Edits to a nanobody designed against a clostridial single-stranded DNA-binding protein

The target is single-stranded DNA-binding protein from Clostridia.

Target sequence: MNKVNIIGNVTKDLELKTSESGGTPYVQFIVALNEYIYGTKEKKAIFLETVAFGRQAEVLAAHLVKGSKIAIEGKLSTGSYINKNGVKSYSTKIIVEDFTFVDSKRAIS

Starting nanobody, numbered sequentially along the chain: DVQLVESGGGLVQPGGSLRLSCAASGRTISDYAMGWFRQAPGKEREFVVAITSDGSTVDAVSLEGRFTISRDNAKNTVYLQINSLRPEDTAVYYCASSSDNEPWLLFYPEFYDYWGQGTLVTVSS

Backbone model:
């Protein structure tokens, strides 16, 4: 089973992009979560990279602005990347499968 | 027109190794991203590994580094080296080509414009 459920706030306005290979819409954005640190009044911010494709990407980009609260159901996608200089990095992203806008629509002005 | 032709599949024993080839025509592979996917019967097509036009590689962490992509630009051919073969590696393996070069996009089949017909790899159980 590979399922992720998160609720958090979008950190920036979304930029809808289109693939060069076939015009597939996609959006990558970060969802911020705050968890209280045990035994303190301080919160720890958690930033989760999130990706949506196709119709979902179009809907998300049209409705989400910086600070929007969203609930996401998805799955983890993990991979590694080795650049031409041999430097390796790892990536974990949440792939959106379903979502719900949590707050009432905020004014887009 | 673009054609991708995979070869090198067959029956292998567990723990063995296999090298697959993908001969390309109609595209110069050094100008594009190239990737390998696989599909076991009744399962979704799964990303294996890819190489961008600049030579950066992308792999699925779940495959534990057993799969290595390389290319020979002079032969316009991409290779998949499969090591430590397991019965669960049994699948049809597909070569694909993409006009997108952003590494994390290459995990997803939607970002590939051309596909080979596939070559079957069977690992005895």
């Amino acid at each position: 089973m590979n399922k992720v459920n998160i609720i958090g706030n979008v950190t920036k306005d979304l930029e809808l992009k289109t693939s060069e290979s076939g015009g597939t819409p996609y959006v990558q954005f970060i969802v911020a979560l705050n968890e209280y640190i045990y035994g303190t009044k301080e919160k720890k911010a958690i930033f989760l990279e999130t990706v949506a494709f196709g119709r979902q990407a179009e809907v998300l980009a049209a409705h989400l602005v910086k600070g929007s609260k969203i609930a996401i159901e998805g799955k983890l996608s993990t991979g590694s990347y080795i650049n031409k200089n041999g430097v390796k990095s790892y990536s974990t992203k949440i792939i959106v499968e379903d979502f719900t806008f949590v707050d009432s629509k905020r004014a887009i002005s | 027109d673009v054609q991708l032709v995979e070869s090198g599949g067959g029956l292998v024993q567990p723990g063995g190794s296999l090298r697959l080839s993908c001969a390309a025509s109609g595209r110069t592979i050094s100008d594009y991203a190239m990737g390998w996917f696989r599909q076991a019967p009744g399962k979704e097509r799964e990303f294996v590994v890819a190489i961008t036009s600049d030579g950066s590689t992308v792999d699925a962490v779940s495959l534990e580094g057993r799969f290595t992509i390389s290319r020979d630009n002079a032969k316009n051919t991409v290779y998949l080296q499969i090591n430590s073969l397991r019965p669960e590696d049994t699948a049809v393996y597909y070569c694909a080509s993409s006009s997108d070069n952003e590494p994390w996009l290459l995990f997803y089949p939607e970002f590939y414009d051309y596909w080979g017909q596939g070559t079957l790899v069977t690992v005895s159980s």

All structures and binding outcomes here are computed predictions, and none has been tested by experiment.

The T57V/D100E variant shows poorer predicted binding than the starting design, which serves as the baseline. Binder T57, in CDR2, pairs its backbone with target I82, while D100, in CDR3, hydrogen bonds to the target loop at E20 and S21. The variant cannot be placed reliably. The longer glutamate may fit that loop badly, but the two edits are not separated.

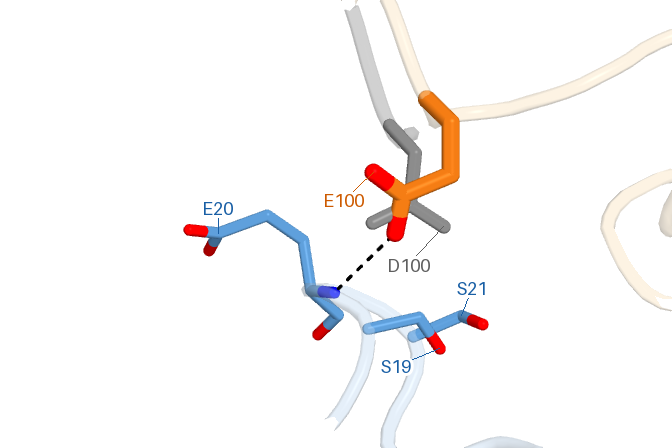
D100E is shown with the old side chain in gray, the new one in orange, and target S19, E20 and S21 in blue. In every panel, a dashed line is a polar contact in that particular model; only those that persist from model to model count as bonds in the text.

For the D54N/D113L variant, the prediction is an equivalent binder. Binder position 54 loses a marginal contact with target K84, and L113 still rests against target S21, adding a backbone hydrogen bond. Neither acidic group appears essential, and the baseline is retained.

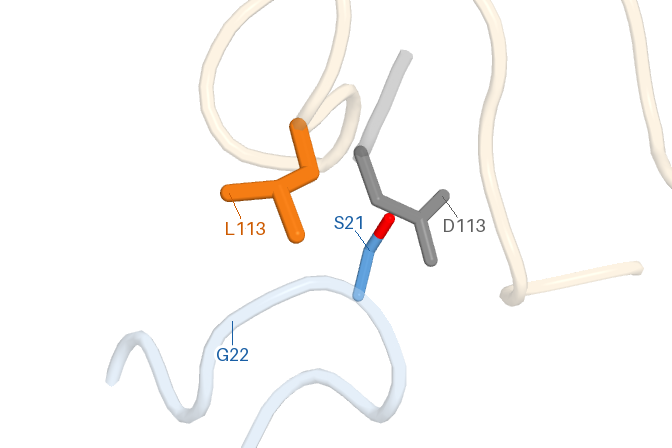
D113L is shown beside target S21 and G22.

Combining V58L with Y108I is predicted to leave binding about the same. Binder L58 makes fuller contact with target S80 and Y81. I108 stays against target F53 and I95 but lacks the tyrosine's hydrogen bond to S77. The pose shifts, perhaps balancing gains against losses, and neither edit is kept.

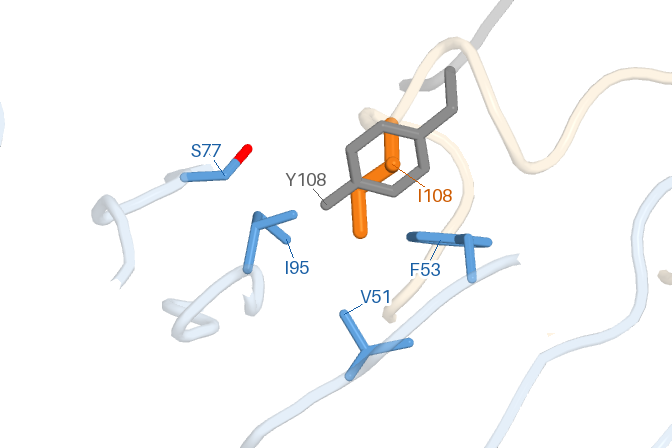
Y108I is shown with target V51, F53, S77 and I95.

The D100N variant shows weaker predicted binding. Binder D100 lies near the like charge of target E20, so a neutral amide might seem helpful, yet no dependable pose results. The carboxylate's ability to accept hydrogen bonds from the loop probably outweighs that repulsion.

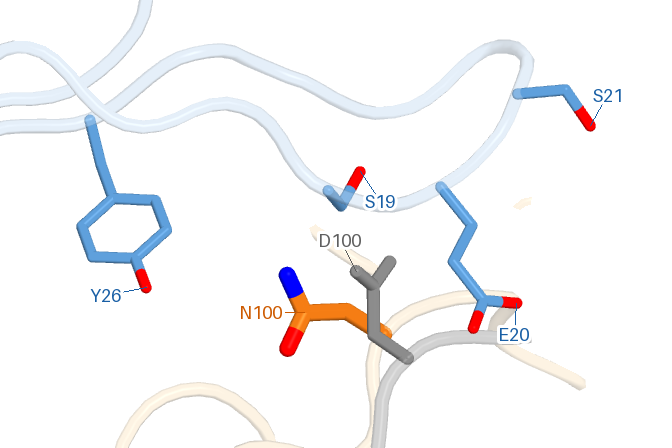
D100N is shown with target S19, E20, S21 and Y26.

The computed verdict on S98N/F111L is a binder comparable to the baseline. Both CDR3 positions lose hydrogen bonds to target S21. The leucine no longer reaches target S19 or T24 but still covers Y26 and F53, which may preserve the most useful hydrophobic contact. The baseline stands.

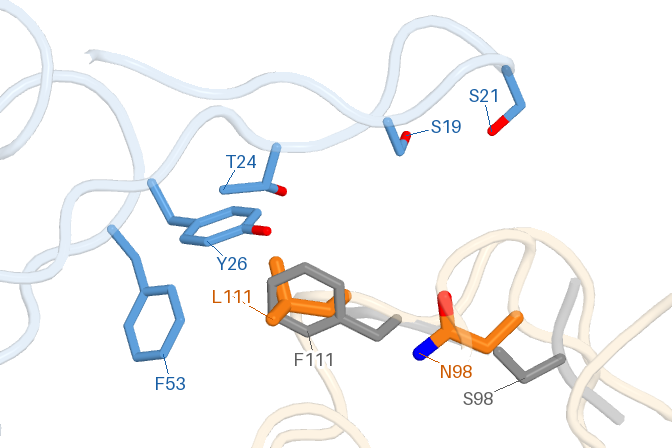
F111L and S98N are shown with target S19, S21, T24, Y26 and F53.

Together, D59Y and F107N are predicted to reduce binding. In the baseline, binder D59 hydrogen bonds to target S80, and F107 lies over target G79. The variant has no trustworthy pose, so added bulk at 59 and lost hydrophobicity at 107 both remain possible causes.

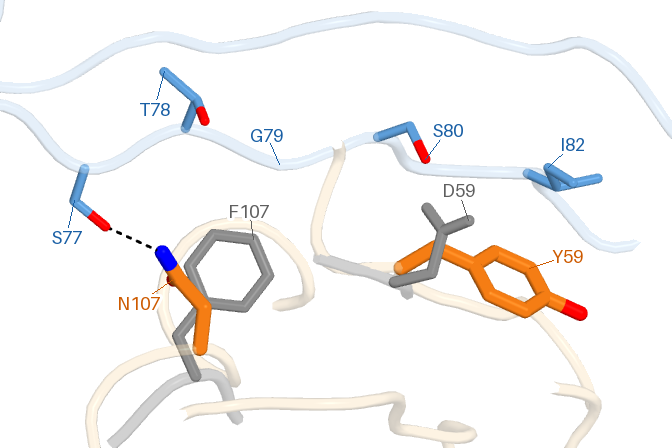
D59Y and F107N are shown with target S77 through S80 and I82.

The D54N/L105W variant binds less well in the model. Binder L105 ordinarily sits against target Y26, but this variant yields no reliable complex. Because D54N is tolerated alongside D113L, crowding by the tryptophan is the likelier, though unproven, explanation only after one more comparison.

Correction of order is not needed for that inference, but D59S/S99N precedes this variant and shows unchanged predicted binding. Binder S59 keeps the backbone pairing with target S80 while losing the aspartate's additional hydrogen bond, and N99 preserves the contacts with target E20 and S21. A salt bridge between binder E64 and target K88 may compensate. Neither edit is kept.

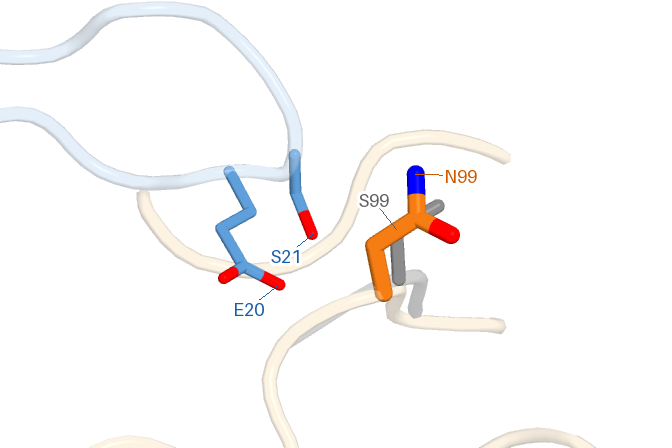
S99N is shown beside target E20 and S21.

For D54N/L105W, then, the predicted verdict is an impaired binder. Binder D54 only grazes target K84, leaving little to lose there, whereas a rigid indole at 105 needs considerably more room than leucine. The starting design remains the baseline.

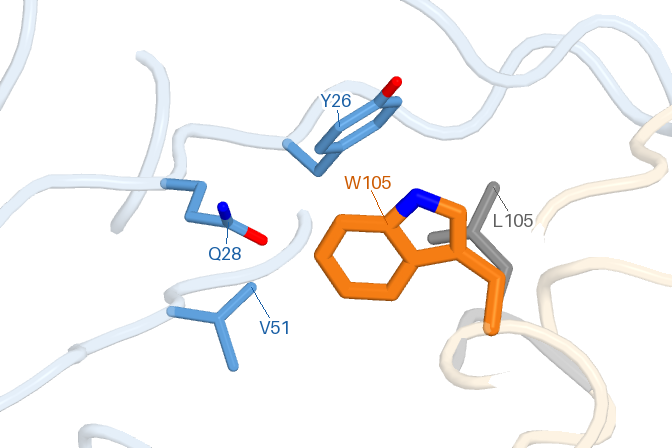
L105W is shown with target Y26, Q28 and V51.

On its own, D100S is predicted to weaken binding, and no credible pose is found. Serine is short and uncharged, and presumably cannot reproduce the aspartate's hydrogen bonds to target E20 and S21. With the glutamate and asparagine results, this suggests that both length and charge matter.

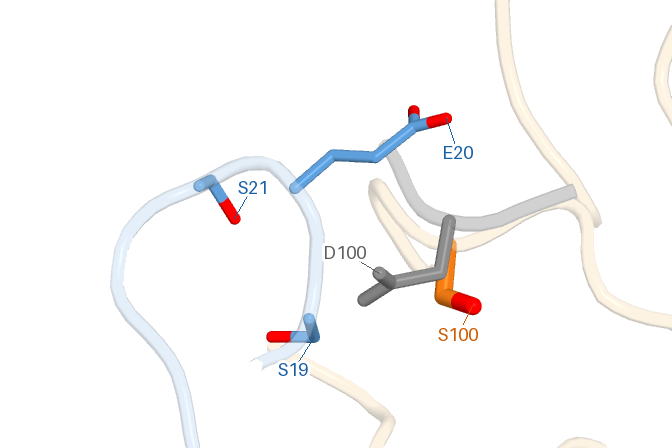
D100S is shown with target S19, E20 and S21.

The L105V variant shows poorer predicted binding. Its placement is uncertain, but the shorter, beta-branched valine may fail to reach target Y26. Since tryptophan also appears in a poorer variant, the site seems to suit leucine's size and shape.

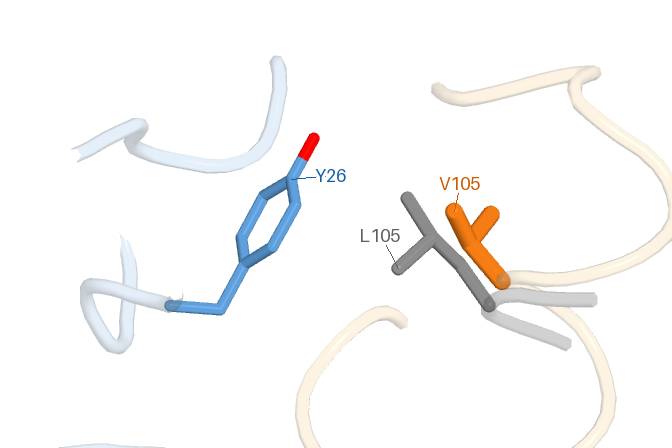
L105V is shown beside target Y26.

For T57W/F111V, the model returns an equivalent binder. Binder W57 retains the backbone bond to target I82 and adds packing there, while V111 keeps only target Y26 among the phenylalanine's partners. In the shifted pose, binder D100 gains a salt bridge to target K17, and binder D59 loses its backbone pairing. The edits are not carried forward.

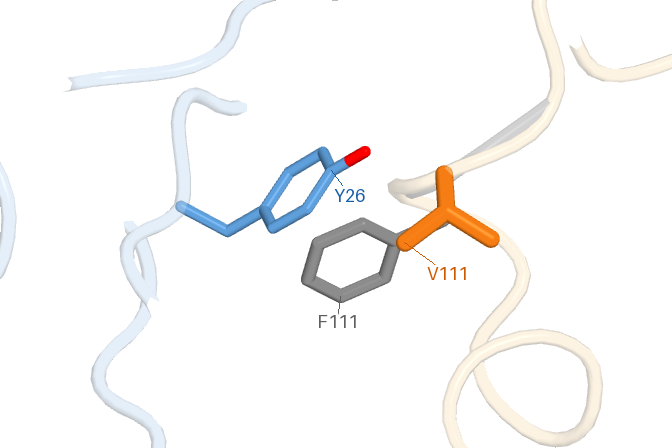
F111V is shown near target Y26, with the old binder laid onto the new pose.

Pairing S56G with V58A is predicted to enhance binding. Binder G56 gives up the serine's hydrogen bonds to target Y81 and K84, and A58, like the valine, only brushes target S80 and Y81. However, binder T52 and W104 now engage Y81, with W104 leaving target Y26, Q28 and V51. Smaller CDR2 side chains may let the nanobody settle differently, although neither edit can be credited alone. This variant becomes the baseline.

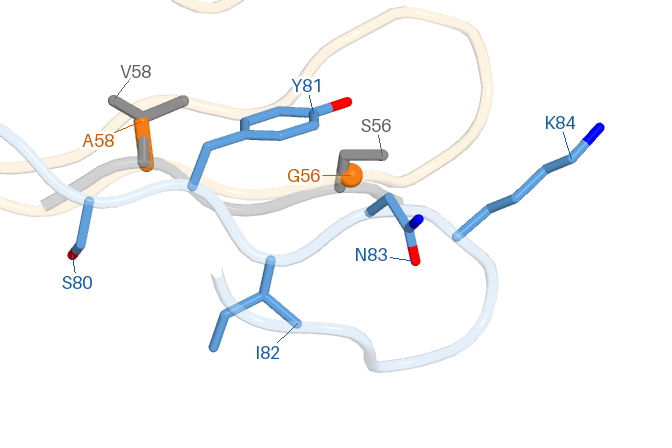
S56G and V58A are shown with target S80 through K84.

The D100M/W104I variant shows far poorer predicted binding. In the new baseline, binder D100 hydrogen bonds to target Y26, and W104 spreads across a target patch including Y81, Y90 and K93. No convincing pose survives, plausibly because a polar anchor and a broad ring are removed at once.

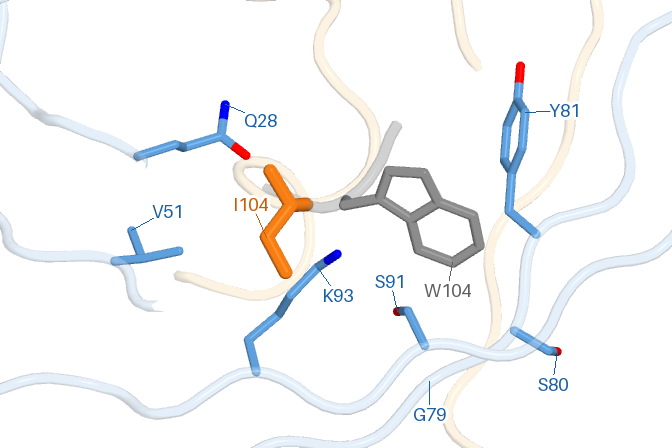
W104I is shown with nearby target residues, including Y81, S91 and K93.

For W104D, the computed verdict is an equivalent binder. The tryptophan's broad packing gives way to a salt bridge with target K93, despite the nearby like charge of target E49, and binder Y108 gains contact with target V51. Charge pairing can apparently stand in for the ring here, but the baseline keeps W104.

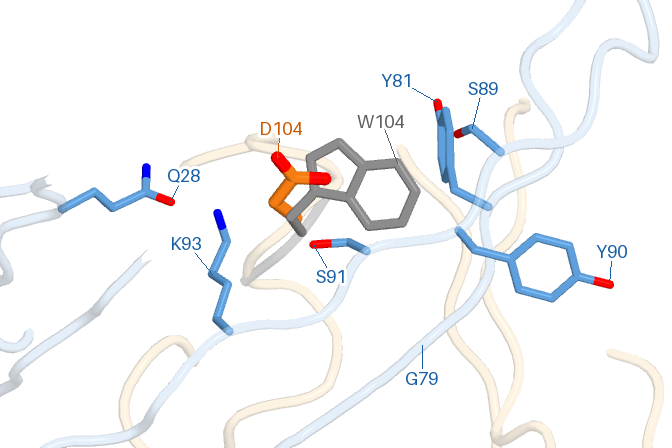
W104D is shown with nearby target residues, including Y81, Y90 and K93.

T52S combined with E110N is predicted to reduce binding. Binder S52 still hydrogen bonds to target Y81 but, lacking the methyl group, no longer presses against it. Binder N110 keeps target F53 and loses both packing and a backbone hydrogen bond at T24. Either loss could be responsible.

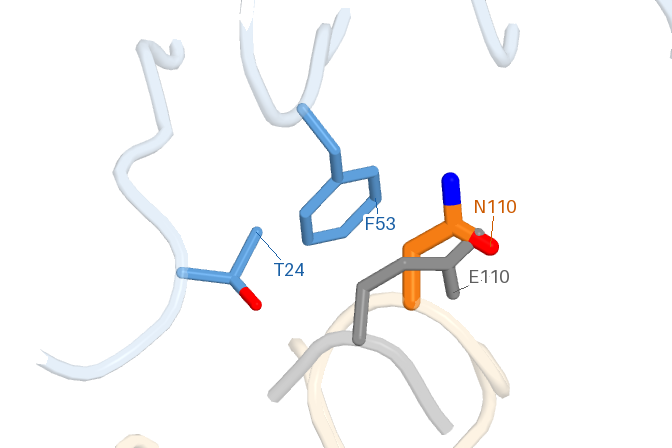
E110N is shown with target T24 and F53.

The F107Y variant shows better predicted binding. The binder ring still covers target G79, and it now hydrogen bonds to the backbone of target S80, a likely benefit of the hydroxyl. Elsewhere, binder W104 returns toward target Y26 and Q28, and binder D100 bonds to target S19. The edit joins the baseline.

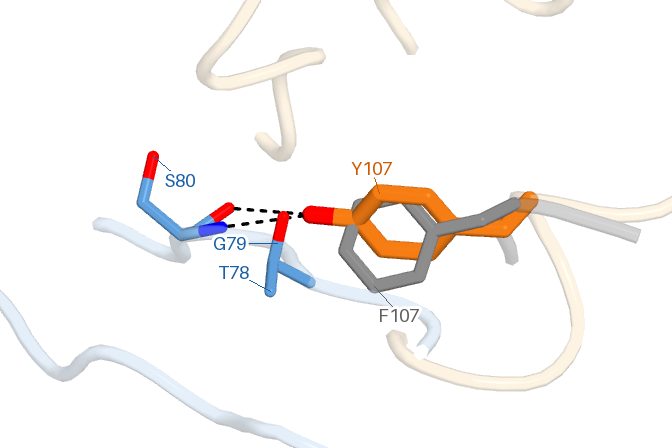
F107Y is shown with target T78, G79 and S80.

For Y107L/Y108F, the prediction is an improved binder. Binder L107 trades target G79 and the S80 hydrogen bond for contact with Y81, while F108 keeps target F53 and I95 without bonding to S77. Binder A58 and V61 also gain contacts along that target strand. Better nonpolar fit may outweigh the lost hydrogen bonds, and both edits enter the baseline.

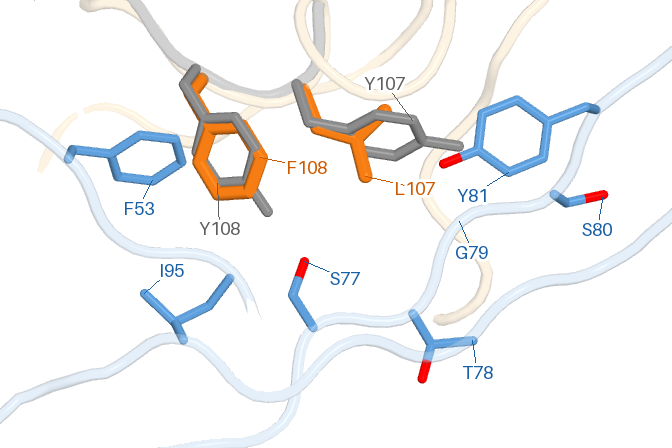
Y107L and Y108F are shown with target F53, S77 through Y81, and I95.

Introducing D59A and D113K is predicted to weaken binding. Binder A59 keeps its backbone bond to target S80 and K113 still meets target S21, so the local contacts do not explain the result. Binder A58 and L107 both lose target Y81, which may contribute.

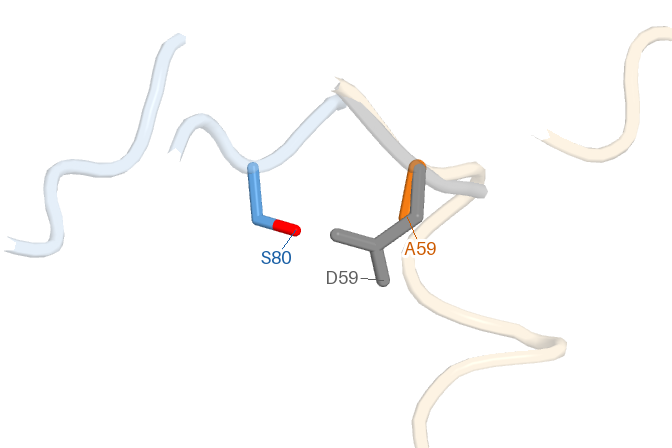
D59A is shown beside target S80.

The S99N/W104F variant shows poorer modelled binding. Binder N99 retains the serine's contacts. F104 keeps target V51 and K93 and reaches S77 and I95, but loses Y26, F53 and the hydrogen bond to Q28. Since S99N is tolerated alongside D59S, loss of the indole is the more plausible cause, though it is not isolated.

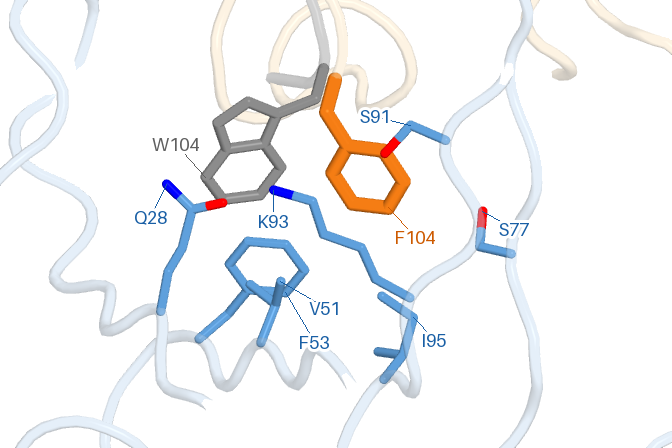
W104F is shown with nearby target residues, including Q28, V51, K93 and I95.

The best design carries S56G, V58A, F107L and Y108F. It has a confidently modelled interface and is predicted to bind far better than the start.

Final sequence: DVQLVESGGGLVQPGGSLRLSCAASGRTISDYAMGWFRQAPGKEREFVVAITSDGGTADAVSLEGRFTISRDNAKNTVYLQINSLRPEDTAVYYCASSSDNEPWLLLFPEFYDYWGQGTLVTVSS

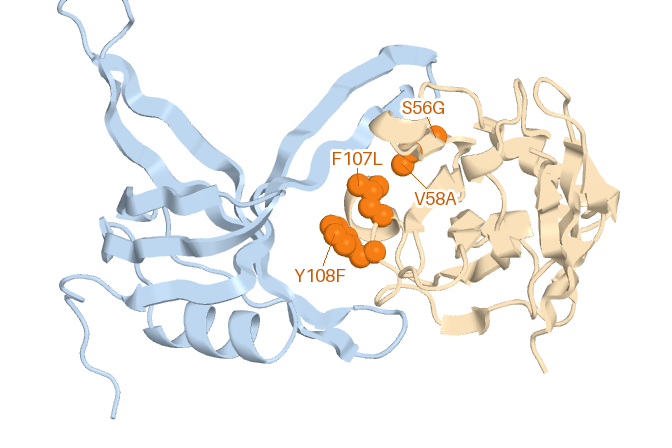
The final complex is shown with the target in pale blue, the binder in pale orange, and side chains that differ from the start as orange spheres.

The predictions favor a binder that meets the target's S19 to S21 segment with hydrogen bonds and the adjoining strands with hydrophobic side chains. In CDR3, that means aspartate at 100, leucine at 105 against target Y26, and L107 with F108 against target Y81, F53 and I95. Tryptophan suits binder position 104, although aspartate paired with target K93 does as well in an earlier baseline, and position 111 tolerates smaller hydrophobic residues in the combinations tried. In CDR2, the predictions favor small residues at 56 and 58 together, with the backbones of 57 and 59 paired to target I82 and S80. They argue against replacing binder D100 or resizing L105 and, less certainly because the edits come in pairs, against tyrosine or alanine at 59, asparagine at 107, and trimming T52, W104 or E110.